# A nanobody against Arabidopsis FAD synthetase 1

A tryptophan on a loop of chloroplastic FAD synthetase 1 (RIBF1), from Arabidopsis thaliana, offers a binder a broad aromatic face. The same site includes a hydrophobic pocket, arginine-bearing loops and a polar stretch leading into a helix.

Target sequence: AEGLSPVAGGIVALGKFDALHIGHRELAIQAARIGTPYLLSFVGLAEVLGWKPRAPIVAKCDRKRVLSSWASYCGNIAPVEFEIEFASVRHLNPQQFVEKLSRELRVCGVVAGENYRFGYRASGDASELVRLCKDFGISAYIINSVMDKNQVSVNTEEEDSKSKERGQVSSTRVRHALAAGDVRYVTELLGRPHRVISRTRTQDLTSKRGRISLQTSSLLNLPPGNGVYKACSLIVGDKHPISCKVIVDTSNLYIETEEERFHNSDESQEFQLLGIEFG

Starting nanobody: ELQLVESGGGLVQAGGSLTVSCAASGFTFSDYAMGWSRQAPGKERELVAAITYGGSTYYADTVKGRFTISRDNAKNTLYLQMNSLKPEDTAMYYCAAKPSYWGEDLSDDFDYWGQGTQVTVSG

In silico complex, binder last:
């Protein structure tokens, strides 16, 4: 490479980091134990593969906040996300991808999960990653899957009262839990409350009879399923969170606060970003 | 449009065998990893098995050694051969697909689902 890539000399975690869940966090933690941690993400997958776009689990504008919160787990070094256009790598076989990591990106090591697949048609697996990295002088570390544990129901008569594993933490499990409205379980899977971001017209932030009404089309990421969520927080700019109840339906999201005269917003902007934390 | 249609479910005695299949259409099959998930009443959905276009596989520990996932890329068809069935295997079995693009965990983030086929193991 002609100059240093943004990830040169670093340890990159490999994967799809849609959710930034606790399994993804574990990859970053392990990378940080070895060196400077990065997450290597692909963008543009839907366009290249012809997918119908889906709402992301984490809003793009919120990803840095989430990664910064991992600094305490990563030796006070927040991992940095490096994005690669998927079109630029789609047809590389496993060897060509590892060559790119070594010669173009100049990484010192990689961290990947045991079920990691890569290369054209996902033809490479974790054991091949290790072999190829050795051939190209890159350290490779394979990390065991993070298993979730659900809390024991208070109505169970189980002697041990121990959590029963439900399986591997995954983005699919996060999406399912969100769709079911199980925001407490989502918090366990993510290691943080789920935050939904809305790009909202400033005029719409005025509470009417204690209720702010938003269209679901203004949301930048996936909300939980239709339902009533009583223990939520509203975040407007740098202000202290405001306790609220949130009602989600197919077309709208309603925010009700105990403060009848809530008047939010910096009126200097036509639009503002509004954060809504569930749980 | 992407379609996944499962078939082959039914009632089978414990210890028996059953094969479920999934016909896929509306996408370039070679661009997708395929999988089987199952969900019993009152339980979380569990990924049972997955397979890339190139044949690399994943199996949940609960079925390893008993179930075999395979795909016929010429017929755009996915199979799950289930042997030594137990009552605990009773569930709705869903065909699933995700782009087999790379850079991700094979067991994660399936994007598309079929309607499911019921497998019931008695005894």
């Amino acid at each position: 490479a002609e100059g240093l890539s943004p990830v040169a000399g670093g340890i990159v975690a490999l994967g799809k980091f849609d959710a930034l869940h606790i399994g993804h966090r574990e990859l970053a933690i392990q990378a940080a134990r070895i060196g400077t941690p990065y997450l290597l993400s692909f963008v543009g997958l839907a366009e290249v593969l012809g997918w119908k776009p889906r709402a992301p689990i984490v809003a793009k504008c919120d990803r840095k906040r989430v990664l910064s919160s991992w600094a305490s787990y990563c030796g006070n070094i927040a991992p940095v996300e490096f994005e690669i256009e998927f079109a630029s790598v789609r047809h590389l076989n496993p060897q060509q991808f590892v060559e790119k990591l070594s010669r173009e990106l100049r990484v010192c090591g990689v961290v990947a999960g045991e079920n990691y697949r890569f290369g054209y048609r996902a033809s490479g697996d974790a054991s091949e990653l290790v072999r190829l990295c050795k051939d190209f002088g890159i350290s490779a570390y394979i990390i065991n899957s993070v298993m979730d544990k659900n809390q024991v129901s208070v109505n169970t008569e189980e002697e041990d009262s121990k959590s029963k594993e439900r399986g591997q933490v995954s983005s699919t499990r996060v999406r399912h839990a969100l769709a079911a409205g199980d925001v407490r379980y989502v918090t366990e899977l993510l290691g943080r409350p789920h935050r939904v971001i809305s790009r909202t017209r400033t005029q719409d932030l005025t509470s009417k009879r204690g209720r702010i009404s938003l269209q679901t089309s203004s949301l930048l990421n996936l909300p939980p399923g239709n339902g009533v969520y009583k223990a939520c927080s509203l975040i407007v700019g740098d202000k202290h969170p405001i306790s609220c109840k949130v009602i989600v339906d197919t077309s709208n999201l309603y925010i009700e606060t105990e403060e009848e005269r809530f008047h939010n917003s910096d009126e200097s902007q036509e639009f503002q970003l509004l954060g809504i934390e569930f749980g | 449009e992407l379609q996944l249609v499962e078939s082959g479910g039914g009632l089978v005695q414990a210890g028996g065998s059953l094969t479920v299949s999934c016909a896929a259409s509306g996408f370039t099959f070679s661009d997708y990893a395929m999988g089987w998930s199952r969900q019993a009443p009152g339980k979380e959905r569990e990924l049972v098995a997955a397979i890339t276009y190139g044949g690399s596989t994943y199996y949940a520990d609960t079925v390893k050694g008993r179930f075999t996932i395979s795909r016929d890329n010429a017929k755009n068809t996915l199979y799950l051969q289930m042997n030594s069935l137990k009552p605990e295997d009773t569930a709705m079995y869903y065909c699933a697909a995700k782009p087999s693009y790379w850079g991700e965990d094979l067991s994660d983030d399936f994007d598309y689902w079929g309607q499911g086929t019921q497998v019931t193991v008695s005894g």

All structures and outcomes here are computed rather than measured, and real binding may differ. Numbering is sequential along each chain, not by an antibody scheme.

At the start, binder Y32 hydrogen-bonds to that tryptophan, target W51. CDR2 lies against target R117, R121 and A122, while CDR3 fills the pocket and runs on to target S170, S171 and T172. Each variant is made from, and compared with, the best design so far, called the baseline.

## E104F and D109E

In CDR3, E104 rests against target K16. Binder D109 touches target K16 and S171, bonds through its backbone to T172, and lies near the like-charged D18. With E104F and D109E, the nanobody is predicted to be a better binder than the baseline.

F104 lies against target R117 and A122 and pairs its backbone with that of R117. E109 forms a salt bridge with target K16. Either the added nonpolar contact or the charge pairing could explain the gain. Both changes are carried forward.

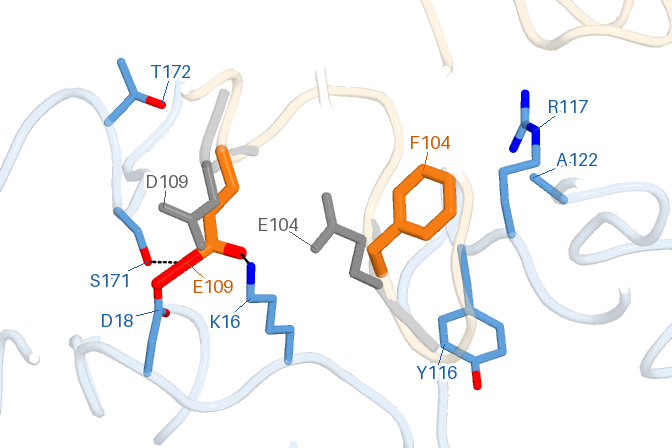
E104F and D109E near target K16, D18, R117 and A122, with old side chains gray, new ones orange and target residues blue. Dashes in these pictures mark polar contacts in a single prediction; the description keeps to bonds found in a majority of the models.

## Y53S, D108E and E109D

Y53 in CDR2 leans on target R121. In CDR3, D108 touches target S170 and bonds to the S171 backbone, while E109 pairs with target K16. After Y53S, D108E and E109D, the modelled interface is slightly less stable.

S53 gains a hydrogen bond to the target R121 backbone, but E108 lacks the S171 bond and D109 the salt bridge. These losses may just outweigh the gain, and the baseline stands.

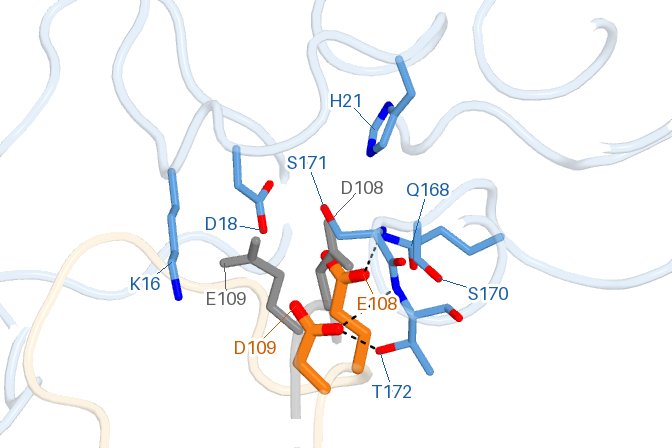
D108E and E109D beside target K16, S170, S171 and T172.

## S100D and E109D

CDR3 residue S100 contacts target R121, and E109 bridges to target K16. According to the prediction, the variant with S100D and E109D binds worse than the baseline.

D100 only grazes target R121 and A122, forming no salt bridge. D109 loses its charge pairing, and binder F104 slips off target R117 and A122. A shift of the loop may be responsible. Neither change is kept.

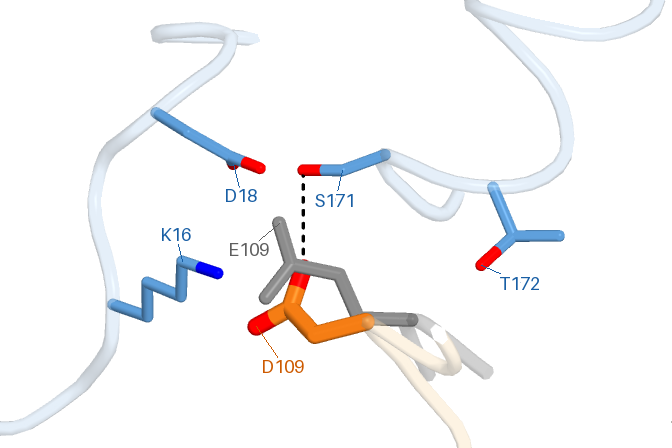
E109D with target K16, D18, S171 and T172.

## S107T and D108Y

In CDR3, S107 hydrogen-bonds to target N115 and Q168, and D108 to the target S171 backbone. S107T and D108Y are expected to render the binder far less sticky toward the target.

The nanobody can no longer be placed reliably, so its new contacts are unknown. A branched side chain and a large ring may crowd this polar stretch. Both are discarded.

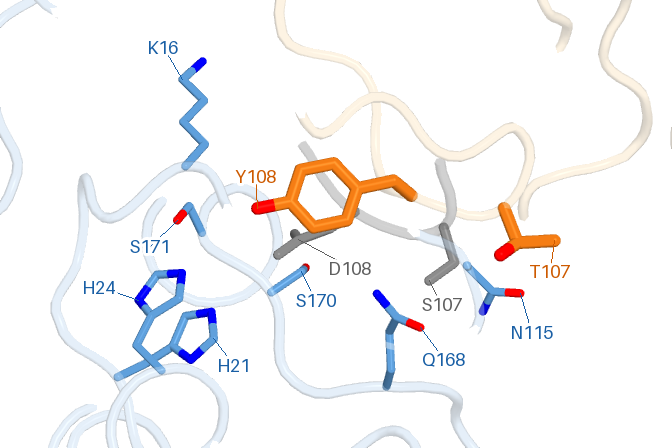
S107T and D108Y near target N115, Q168, S170 and S171.

## E109D and F110W

Binder E109 pairs with target K16, and its CDR3 neighbor F110 makes a backbone hydrogen bond to target T172. If E109D and F110W are applied, predicted binding goes up.

D109 now forms salt bridges with target K16, R54 and R175, and the W110 backbone bonds to target R54 as well as T172. Since E109D also appears in poorer variants, its value plausibly depends on its neighbors: the larger ring may settle the loop where aspartate meets these basic residues. The pair enters the baseline.

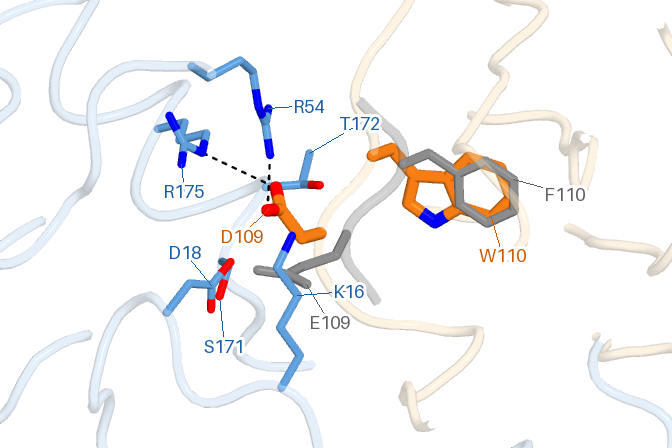
E109D and F110W among target K16, R54, T172 and R175.

## K98G and W110F

K98, early in CDR3, has no lasting contact with the target, while the W110 backbone bonds to target R54 and T172. K98G and W110F give what is predicted to be a slightly poorer binder.

G98 merely brushes target W51, and F110 keeps only the T172 bond. The lost R54 bond or glycine's flexibility could account for the small cost. The baseline is unchanged.

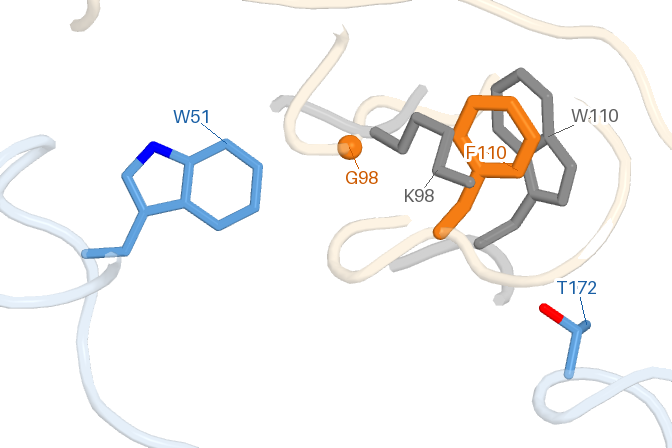
K98G and W110F with target W51 and T172.

## W102K and G103W

CDR3 residue W102 sits among target F42, F86, V89, L92, F97, F118 and G119. Binder G103 skims nearby target residues, including K16, F42 and R117. After W102K and G103W, the computed interface is far less stable.

No dependable binding arrangement emerges. Burying lysine in a hydrophobic pocket is generally costly, and position 103 probably lacks room for tryptophan, so either change could be responsible. Neither is retained.

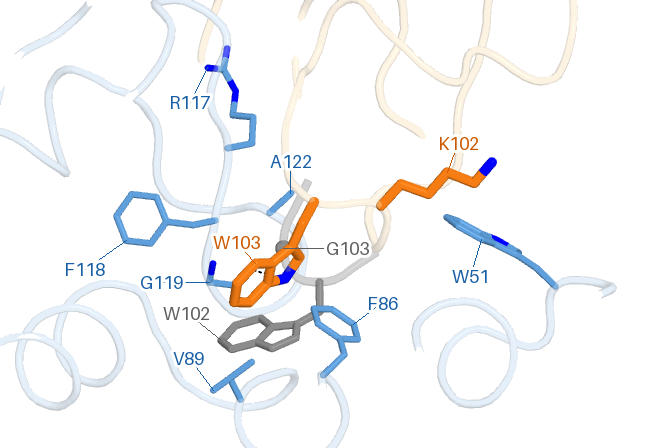
W102K and G103W near target F86, V89, R117 and F118, with the old binder laid onto the new pose.

## D31W

D31 in CDR1 pairs with target R90 in the starting design but has no stable partner in the baseline. The prediction has the D31W variant binding worse than the baseline.

W31 makes only glancing contact with target L49 and W51. Framework contacts also rearrange, with binder E44 no longer resting on target R166 and Y185. The ring seems to add bulk without seating itself, and the change is dropped.

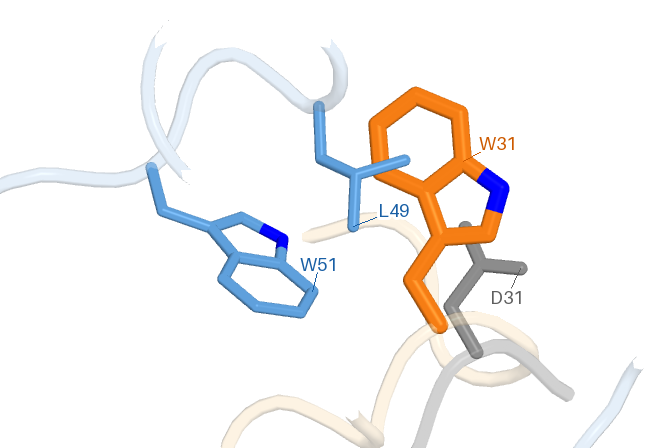
D31W beside target L49 and W51.

## G35S and Y53S

G35 in CDR1 does not steadily engage the target, and binder Y53 lies on target R121. In the model, G35S and Y53S leave the binder about as sticky as before.

S35 likewise finds no partner. S53 still touches target R121 and adds a bond to its backbone, while some framework contacts disappear. The ring at position 53 appears dispensable, but the baseline stays.

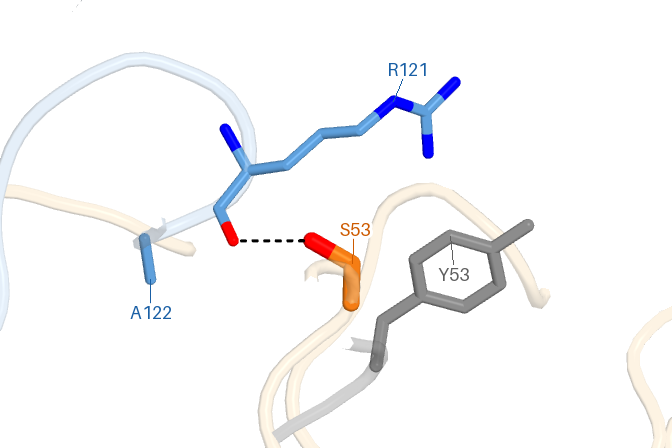
Y53S with target R121 and A122.

## D31Y and Y53S

Binder D31 lacks a regular partner, and Y53 rests on target R121. When D31Y and Y53S are applied, binding is expected to rise.

Y31 settles against target L49 and W51 and hydrogen-bonds to R90. S53 bonds to target R121, while binder T52 and G54 gain bonds to the target backbone at A122 and R121.

Tyrosine may suit this spot better than tryptophan because it offers both a ring for the nonpolar patch and a hydroxyl for the arginine. D31Y is not tested alone, however, and closer CDR2 contact may contribute. Both changes are carried forward.

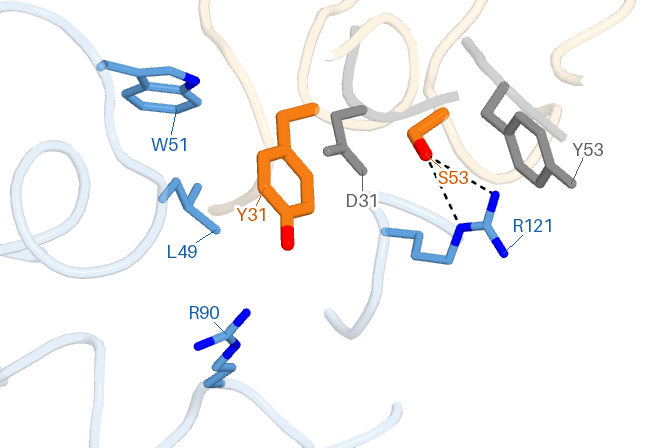
D31Y and Y53S with target L49, W51, R90 and R121.

## S30D, D108Y and W110F

S30 in CDR1 scarcely reaches target R121. Binder D108 bonds to target S170 and S171, and the W110 backbone to target T172. With S30D, D108Y and W110F, the nanobody is predicted to be a far poorer binder.

D30 remains peripheral, Y108 has no firm contact, and the F110 backbone switches to target H176. Binder T52 also loses target R117 and A122. Losing the polar bonds at position 108 is a plausible cause, though not an isolated one. The variant is set aside.

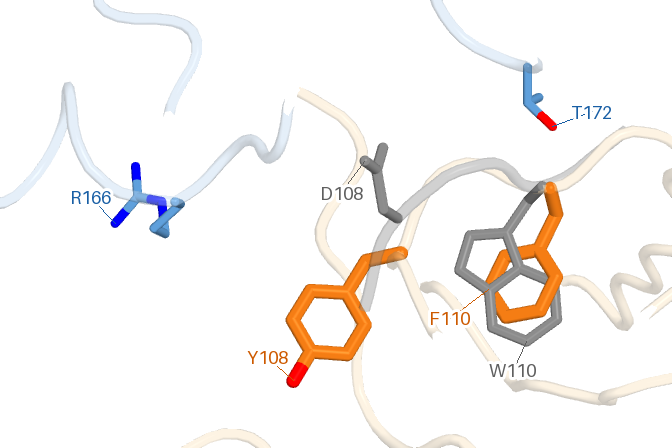
D108Y and W110F near target R166 and T172, with the old binder laid onto the new pose.

## L106I

L106 in CDR3 pairs its backbone with that of target N115 and touches target R117. After L106I, the modelled interface is about as stable as before.

I106 preserves both interactions and also rests against N115. A backbone bond can plausibly survive such a similar side chain. The baseline keeps leucine.

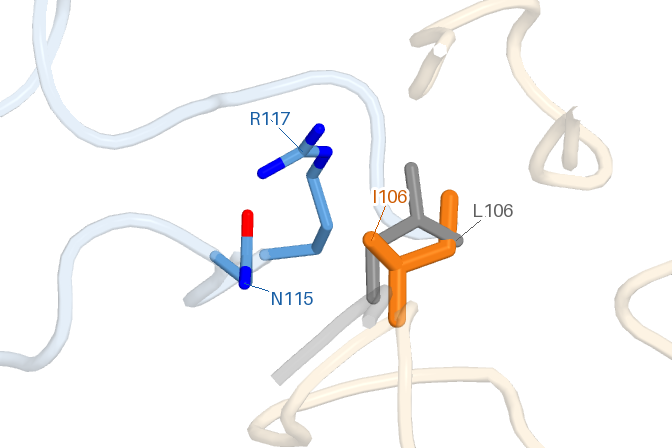
L106I beside target N115 and R117.

## K98R, L106I and D108E

Binder K98 has no persistent contact, L106 meets target N115 and R117, and D108 bonds to target S170 and S171. According to the prediction, the variant with K98R, L106I and D108E binds worse than the baseline.

R98 brings positive charge near target K16, and E108 trades its serine hydrogen bonds for a bond to target Q168. Binder Y31 also loses its bond to target R90. Because L106I alone is about neutral, repulsion or the longer acid is the likelier cause. None is adopted.

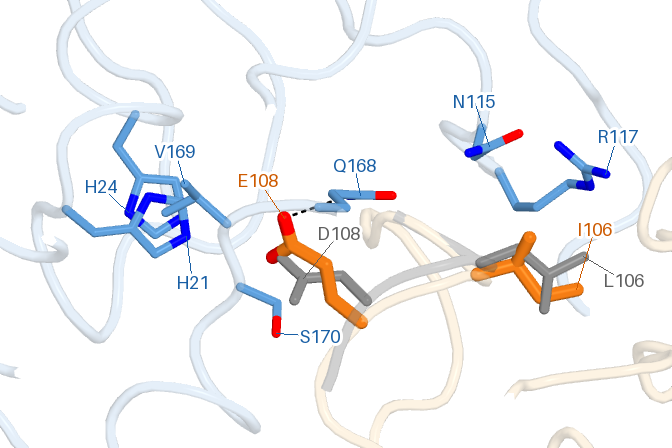
L106I and D108E near target N115, R117, Q168 and S170.

## A50T and W110F

A50 in CDR2 makes no sustained target contact, and the W110 backbone bonds to target T172. A50T and W110F are expected to make the binder far less sticky.

The predicted placement is too uncertain for contacts to explain the result. W110F costs little when paired with K98G, so threonine may disturb the nanobody's own packing, but this is conjecture. The baseline holds.

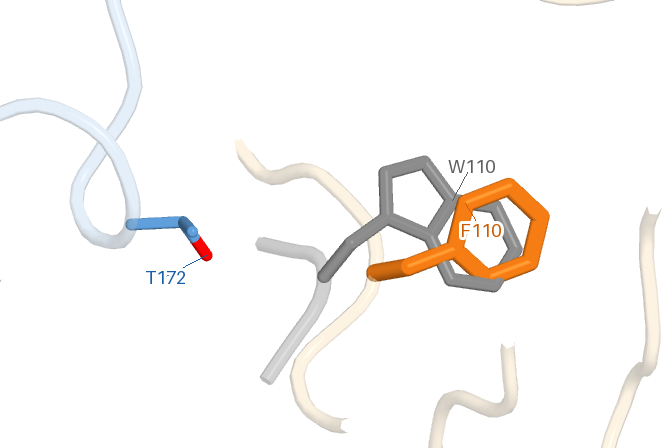
W110F beside target T172.

## The design with D31Y, Y53S, E104F and F110W

The best design overall is: ELQLVESGGGLVQAGGSLTVSCAASGFTFSYYAMGWSRQAPGKERELVAAITSGGSTYYADTVKGRFTISRDNAKNTLYLQMNSLKPEDTAMYYCAAKPSYWGFDLSDDWDYWGQGTQVTVSG

It carries these four changes, with position 109 back at aspartate. Its interface is modelled with confidence, and it is predicted to bind far better than the starting nanobody.

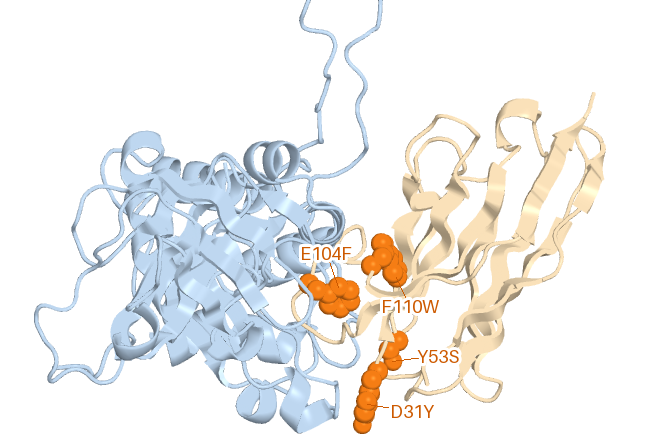
The final complex, with the target pale blue, the binder pale orange and the side chains that differ from the start as orange spheres.

## What this target wants

The predictions favor an aromatic core in CDR3: Y101 against target L49, W51 and F86, W102 in the hydrophobic pocket, and F104 over target R117 and A122, with glycine kept at 103. In CDR1 they favor Y31, which meets target W51 and R90, in company with a small, polar S53 in CDR2 beside target R121.

Along the polar stretch they favor short hydrogen-bonding side chains: S107 at target N115 and Q168, and D108 at target S170 and S171. Binder D109 and W110 are favored together and bond through their backbones to target T172, although the D109 salt bridges do not persist in the final model. Binder E44 and D111 supply acidic partners for target R166 and R54, and position 106 accepts leucine or isoleucine.

The predictions disfavor tryptophan at binder position 31. On the weaker evidence of combined changes, they also argue against replacing W102 and G103, enlarging 107 or 108, returning 110 to phenylalanine, and introducing D100, R98 or T50.